A phenylalanine on a surface helix, with a proline on one side and an arginine on the other, marks the site considered here on the acetolactate synthase small subunit. The binder facing it is a helical minibinder of 65 residues. Nothing here is measured at the bench: the structures and all effects on binding are a model's predictions.

Target sequence: MRRMLTAKLQNRSGVLNRFTGVLSRRQVNIESISVGATEDPNVSRITIIIDVASHDEVEQIIKQLNRQIDVIRIRDITDKPHLEREVILVKMSAPAEKRAEILAIIQPFRATVVDVAPSSITIQMTGNAEKSEALLRVIRPYGIRNIARTGATGFTRD

Starting binder sequence: SFPAAMPALQSLLAKGKISKKEYLSRLKKIFINYGGMTEKEAEEAVRYYRENIEDLKEAAKKIYQ

Here is the predicted structure of the unmutated complex.
Amino acid sequence: MRRMLTAKLQNRSGVLNRFTGVLSRRQVNIESISVGATEDPNVSRITIIIDVASHDEVEQIIKQLNRQIDVIRIRDITDKPHLEREVILVKMSAPAEKRAEILAIIQPFRATVVDVAPSSITIQMTGNAEKSEALLRVIRPYGIRNIARTGATGFTRD
Amino acid sequence: SFPAAMPALQSLLAKGKISKKEYLSRLKKIFINYGGMTEKEAEEAVRYYRENIEDLKEAAKKIYQ
């Protein structure tokens, strides 16, 4: 089962390594990890998407992570009202004569061009994973050369 | 083919030769028949076009005049 965990961590050397070490030792299947600064310069936020066998497994992972001194808070937000966003960059084949039509085809996804080369373009899109997969399916027939994804950042709704 | 069918369909929409409803119906068929999508995948993709159909028509008009 897919679970989205979010945590706040002290922004100190080695904290991320110790945090992810728990997942590594448990051989947890990690779909993505996203980490960044918060409004507090001493605190970082991490979002982890994992694949686990049961709710008991995710509860044990959370309990173990909570025991670390630099973990301020960790929550499973999967079933709570939340926002989910990732950024993807996709390099695709786009000869010059096809570029205008490709721009129209990707517009419904609010994708934008961030780089232009002689036979390719790089597009950017922000959205959830479902939106990213739909975009990729639509553009695949043109030829996808390379994909870079940030992984999702999760944020509970009030 | 998909790369041929998509711009042809966009041209028809831009020129007012098909309705928005007919455009979305044909788009779904292109996604299934030429895009390798399941019915569910095609309907998920079509939703983005439905929700943004006015902006899409404006963009297509700039291409096909």

Each variant makes one substitution in the current lead, the best design up to that point, beginning with the starting binder.

The binder's Tyr48, on its third helix, rests against the target's Phe109, Lys131 and Ala134. Does a variant with arginine in place of Tyr48 bind better or worse than the current lead?

Prediction: Far worse. The model finds no reliable way to dock it, so its contacts are unknown. Arginine removes an aromatic ring from beside Phe109 and would bring positive charge near Lys131, and either could contribute.

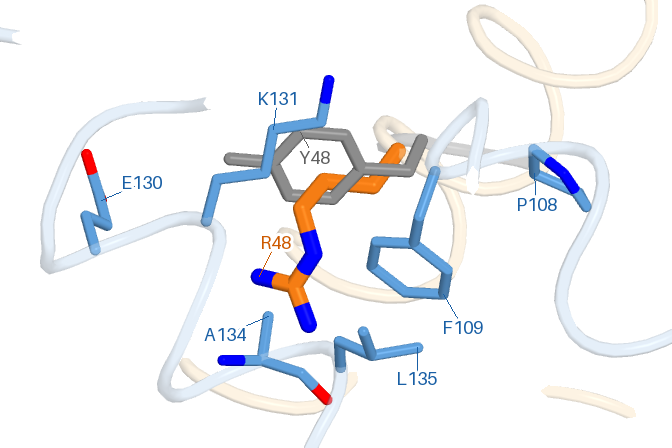
Arginine (orange) in place of Tyr48 (gray), overlaid on the earlier pose, with target residues including Phe109, Lys131 and Ala134 in blue. Dashes in these pictures mark polar contacts in a single prediction; the text follows the consensus of the predictions, so the two can differ.

On the binder's first helix, Pro7 lies against the target's Glu101. Is tyrosine in place of Pro7 a favourable change for binding?

Prediction: Neutral, neither favourable nor harmful, and proline stays. The tyrosine only grazes Glu101, so its ring seems to find little to hold. A salt bridge appears between the binder's Glu44 and the target's Arg137, with no net gain.

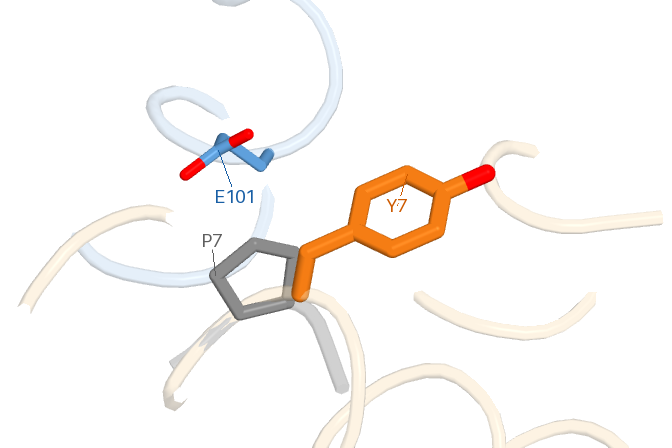
Tyrosine in place of Pro7, beside the target's Glu101.

Near the end of the binder's third helix, Ile63 meets the target's Ala100. Does valine in place of Ile63 damage binding?

Prediction: It doesn't; binding improves, and this variant becomes the current lead. Valine still sits against Ala100. A slightly shorter nonpolar side chain may fit there more comfortably, though the contacts alone do not explain the gain.

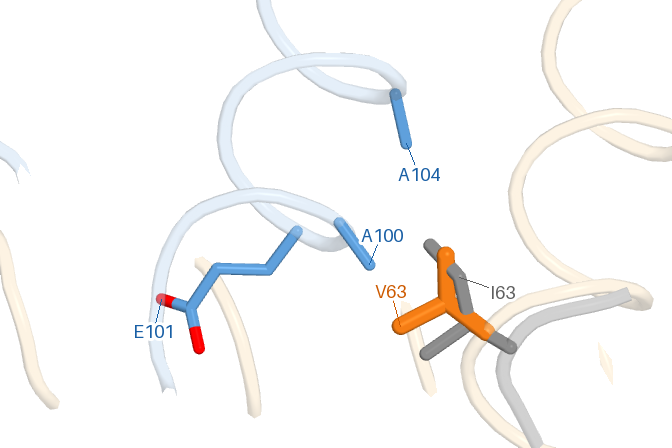
Valine in place of Ile63, with the target's Ala100, Glu101 and Ala104.

The binder's Ala60, on the same helix, makes only glancing contact with the target's Ala104. Is tryptophan in place of Ala60 likely to strengthen binding?

Prediction: No, it probably weakens it severely. No convincing complex emerges. The likely trouble is space, since a gap between helices that accepts a methyl group may be unable to take a double ring.

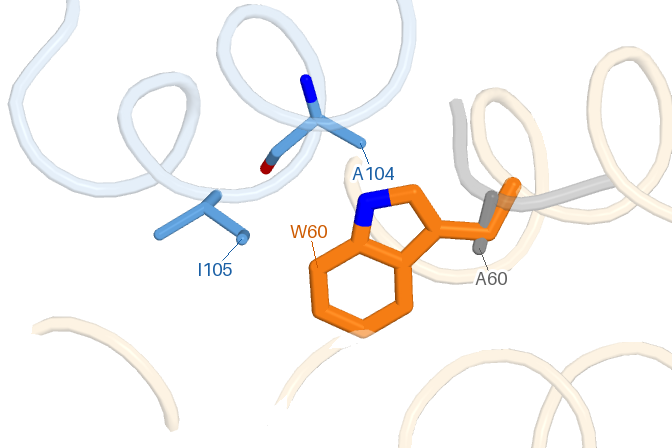
Tryptophan in place of Ala60, overlaid on the earlier pose beside the target's Ala104 and Ile105.

At the start of the binder's first helix, Phe2 leans on the target's Pro141 and Tyr142. Is tyrosine in place of Phe2 affinity-enhancing, affinity-reducing or affinity-neutral?

Prediction: Affinity-enhancing, and Tyr2 joins Val63 in the current lead. The ring keeps both partners, while the added hydroxyl forms a hydrogen bond to the backbone of the target's Val138. Gaining that bond with the packing intact plausibly accounts for the improvement.

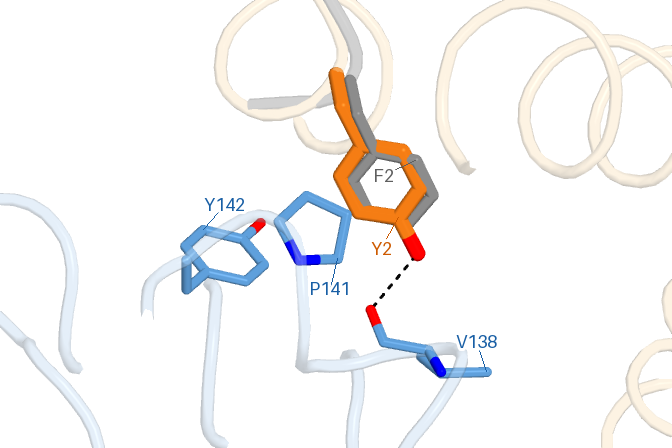
Tyrosine in place of Phe2, with the target's Val138, Pro141 and Tyr142.

The binder's Val63 now sits against the target's Ala100. How does a variant with lysine in place of Val63 bind compared with the current lead?

Prediction: Far worse. Lysine hardly reaches Ala100. The binder's Pro3 gains contact with the target's Tyr142, but a hydrogen bond from the binder's Leu56 backbone to the target's Gln107 is lost. Alanine's methyl group probably suits isoleucine or valine much better than a long, charged side chain.

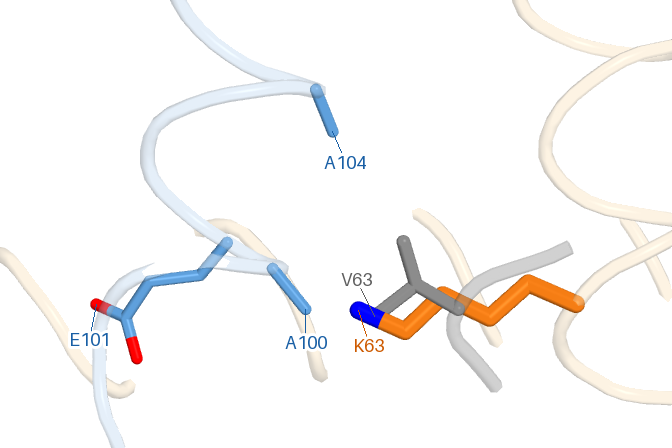
Lysine in place of Val63, with the target's Ala100, Glu101 and Ala104.

The ring of the binder's Tyr48 spans the target's Phe109, Lys131 and Ala134. Would proline in place of Tyr48 be a favourable change?

Prediction: No, unfavourable. Proline touches the target's Pro108 and Phe109 but gives up Lys131 and Ala134. Its short reach is one likely cost, and its lack of a backbone amide hydrogen may also strain the third helix.

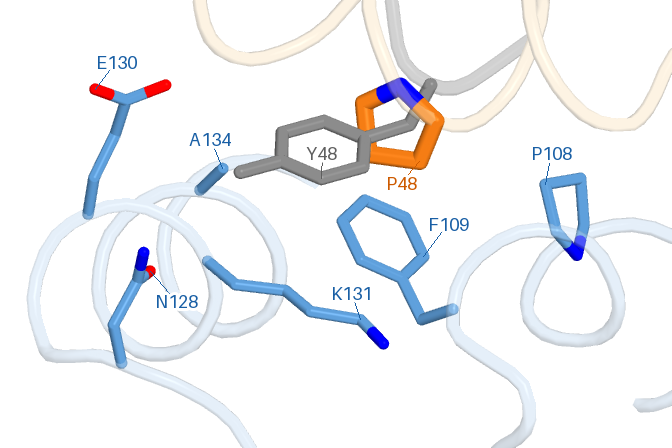
Proline in place of Tyr48, near the target's Pro108, Phe109, Lys131 and Ala134.

The binder's Tyr48 thus remains against the target's Phe109, Lys131 and Ala134. Does lysine in place of Tyr48 damage binding?

Prediction: It does; binding suffers badly, and the binder cannot be placed with any certainty. The echo of arginine suggests that a flexible, positive side chain is a poor stand-in for a ring next to Lys131.

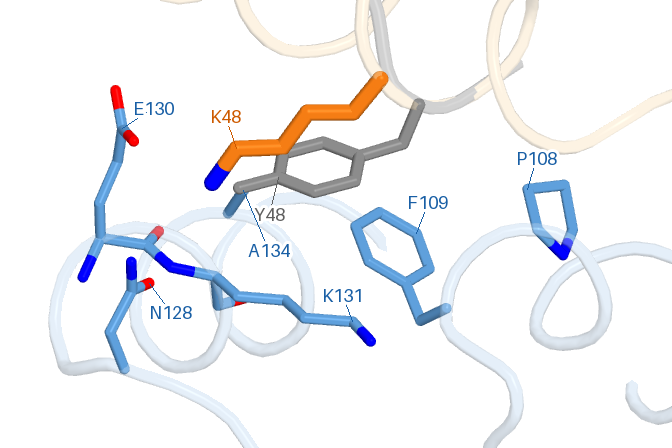
Lysine in place of Tyr48, overlaid on the earlier pose near the target's Phe109, Glu130 and Lys131.

The binder's neighbouring Tyr49 lies against the target's Pro108 and Phe109 and hydrogen-bonds to the target backbone at Ile105. Is threonine in place of Tyr49 likely to strengthen binding?

Prediction: No, it probably weakens it greatly. The model settles on no dependable arrangement. Threonine also has a hydroxyl, but presumably holds it too close to its own helix to reach Ile105, and it offers no ring for packing.

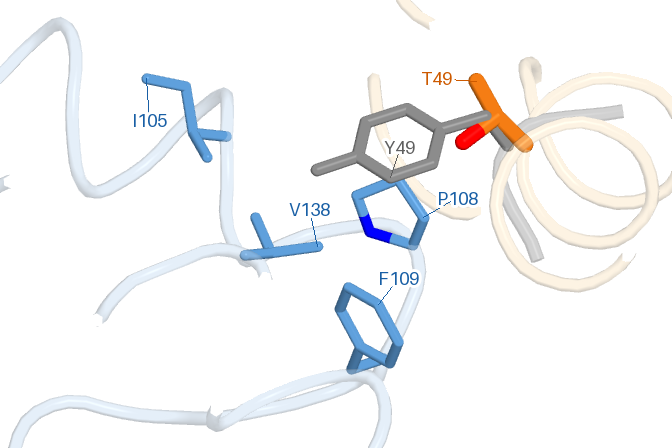
Threonine in place of Tyr49, overlaid on the earlier pose with the target's Ile105, Pro108 and Phe109.

Back at the binder's Tyr48, the target partners are still Phe109, Lys131 and Ala134. Does tryptophan in place of Tyr48 enhance affinity, reduce it or leave it unchanged?

Prediction: It reduces affinity. Tryptophan holds on to Phe109 and Lys131 but loses Ala134. Staying aromatic costs less than switching to arginine or lysine, yet the larger ring seems to match this surface less well than tyrosine does.

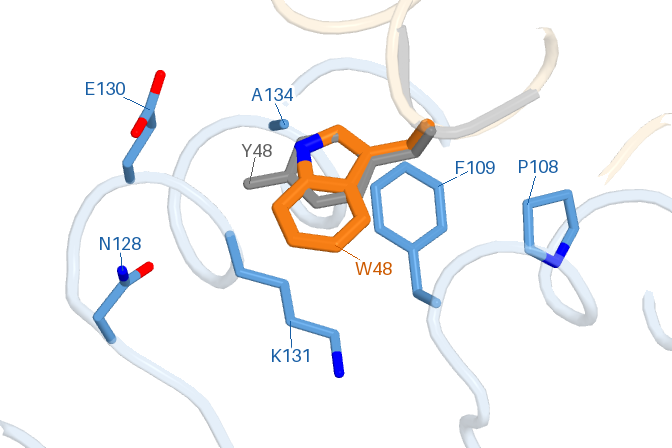
Tryptophan in place of Tyr48, with the target's Phe109, Lys131 and Ala134.

Within the binder's first helix, Gln10 rests on the target's Ile105. Is a variant with proline in place of Gln10 better or worse at binding than the current lead?

Prediction: Much worse, with no trustworthy bound structure. Proline this far into a helix interrupts its backbone hydrogen bonds, so the damage may extend beyond the Ile105 contact to the shape of the helix itself.

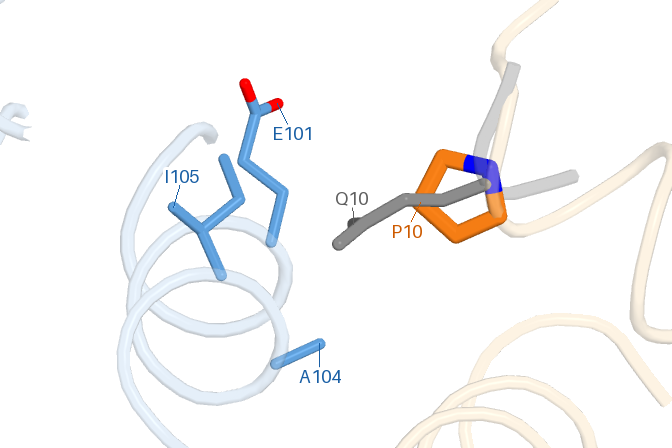
Proline in place of Gln10, overlaid on the earlier pose near the target's Glu101, Ala104 and Ile105.

The current lead still covers the target's Phe109, Lys131 and Ala134 with its Tyr48. Is valine in place of Tyr48 favourable for binding?

Prediction: No, strongly unfavourable, and where the binder would sit is unresolved. Being nonpolar is apparently not enough here. Valine is short and a poor helix former, though that does not explain why it fares worse than proline, which shares both drawbacks.

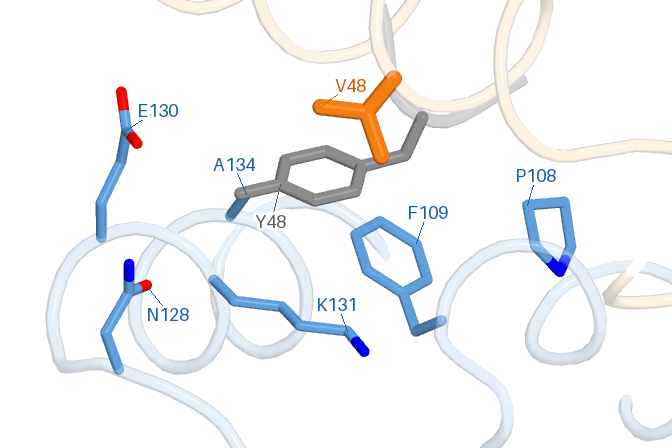
Valine in place of Tyr48, overlaid on the earlier pose with the target's Phe109, Lys131 and Ala134.

On the binder's third helix, Leu56 presses against the target's Pro108, and its backbone hydrogen-bonds to the target's Gln107. Does alanine in place of Leu56 damage binding?

Prediction: It doesn't; binding improves, and Ala56 is carried forward with Tyr2 and Val63. Alanine only brushes Pro108 and the hydrogen bond is gone, but the binder's Ala59 now nestles against the target's Ala104. Removing bulk may let the two helices lie closer together.

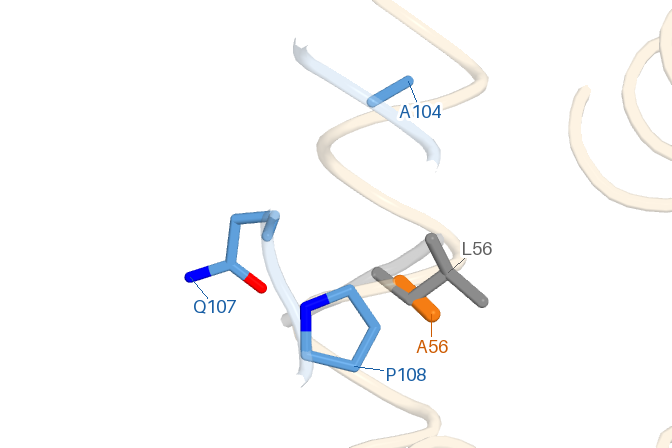
Alanine in place of Leu56, with the target's Ala104, Gln107 and Pro108.

Gly35, on the binder's second helix, scarcely meets the target's Pro141. Is phenylalanine in place of Gly35 likely to strengthen binding?

Prediction: No, it probably weakens it. The ring does reach the target's Val138 and Pro141. However, the binder's Tyr2 loses its hydrogen bond to Val138, and its Pro7 comes away from the target's Glu101. The new ring may be crowding Tyr2 and shifting the first helix.

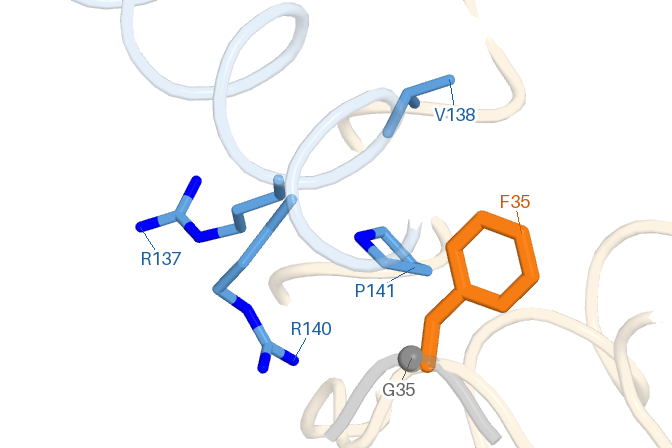
Phenylalanine in place of Gly35, near the target's Arg137, Val138 and Pro141.

The binder's Ala59, on the third helix, now fits against the target's Ala104 and Gln107. Does threonine in place of Ala59 count as affinity-enhancing, affinity-reducing or affinity-neutral?

Prediction: Affinity-reducing. Threonine touches the same residues, so the contacts give no clear cause. Its branched, polar side chain may be awkward in a close fit, and it favours a helix less than alanine does.

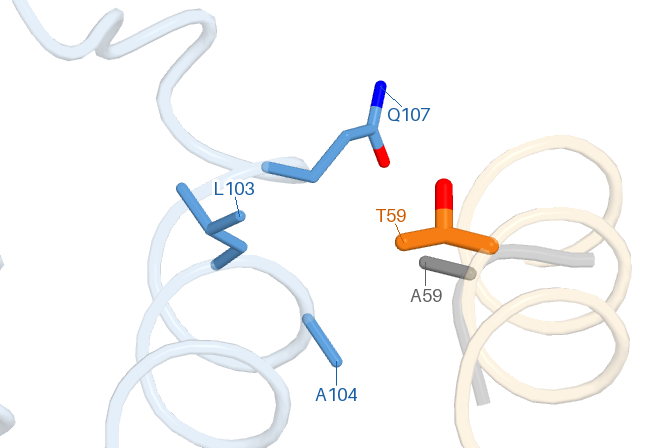
Threonine in place of Ala59, with the target's Leu103, Ala104 and Gln107.

From the loop before the binder's third helix, Met37 lies across the target's Arg137 and Val138. Does a variant with leucine in place of Met37 bind worse than the current lead?

Prediction: Yes, far worse. Leucine loses Arg137 and only skims Val138. Both side chains are hydrophobic, so the difference probably lies in shape, with unbranched methionine extending where leucine cannot.

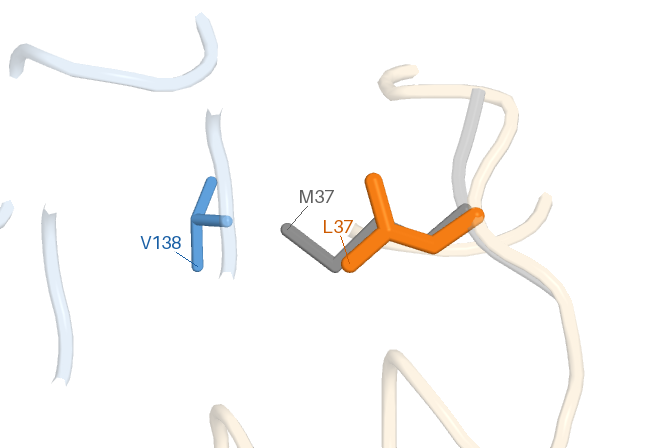
Leucine in place of Met37 beside the target's Val138, with the earlier binder overlaid on the new pose.

With Ala56 now in the binder, its Tyr48 still contacts the target's Phe109, Lys131 and Ala134. Is proline in place of Tyr48 a favourable change in this setting?

Prediction: No, strongly unfavourable, and this time no credible docking is found. Lost ring contacts and helix strain remain the likely causes. The penalty is larger than when the binder had Leu56, which suggests that a substitution's cost depends on the rest of the design.

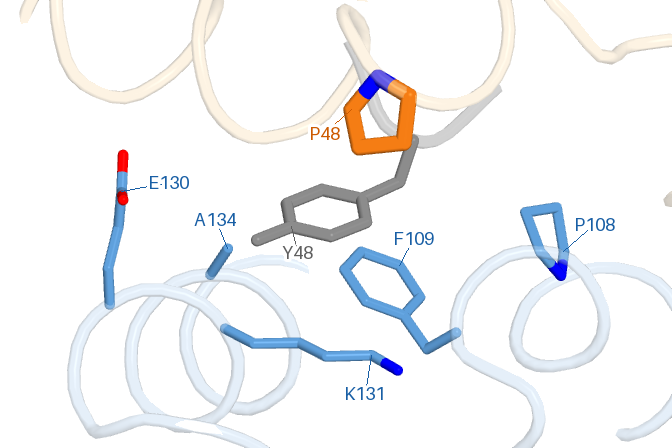
Proline in place of Tyr48, overlaid on the earlier pose near the target's Pro108, Phe109 and Lys131.

The best design overall carries tyrosine in place of Phe2, alanine in place of Leu56 and valine in place of Ile63. It is predicted to bind far better than the starting binder, and its interface is modelled with confidence.

Final binder sequence: SYPAAMPALQSLLAKGKISKKEYLSRLKKIFINYGGMTEKEAEEAVRYYRENIEDAKEAAKKVYQ

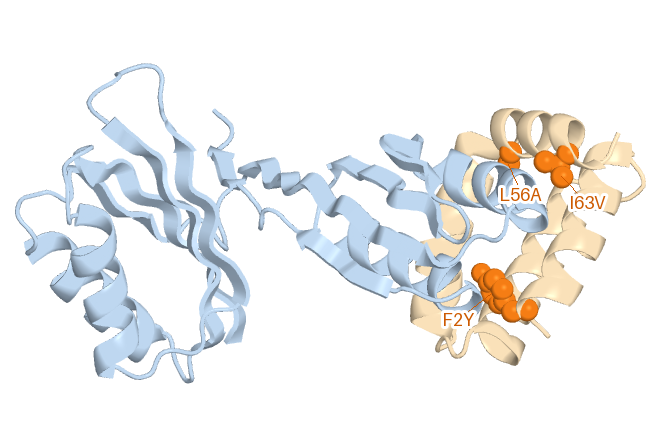
The whole final complex, with the target pale blue, the binder pale orange and the side chains that differ from the start as orange spheres.

What, then, does this target want from a binder?

At the centre, the predictions favour tyrosines at binder positions 48 and 49, both against the target's Phe109. Tyr48 also covers the target's Lys131 and Ala134, while Tyr49 meets its Pro108 and bonds to its backbone at Ile105. Every replacement tried at either position lowers predicted binding. Around the target's Val138, the preference is for another tyrosine at binder position 2, again combining ring packing with a bond to the backbone, and for the long reach of methionine at position 37.

Along the target helix from Ala100 to Pro108, the predictions favour small nonpolar side chains on the binder: alanine at 56, 59 and 60, and valine at 63. The final model also has salt bridges from the binder's Glu41 and Glu44 to the target's Arg137, and polar links from the binder's Asn52 and Asp55 to the target's Arg110, although no variant substitutes those residues. Binder position 7 accepts tyrosine without benefit.

In the binder, the predictions argue against positive charge at 48 or 63, proline within the helices at 10 or 48, and added bulk at 35, 59 or 60. They reward a close fit more than a large side chain, and a new contact can be a net loss when it displaces others.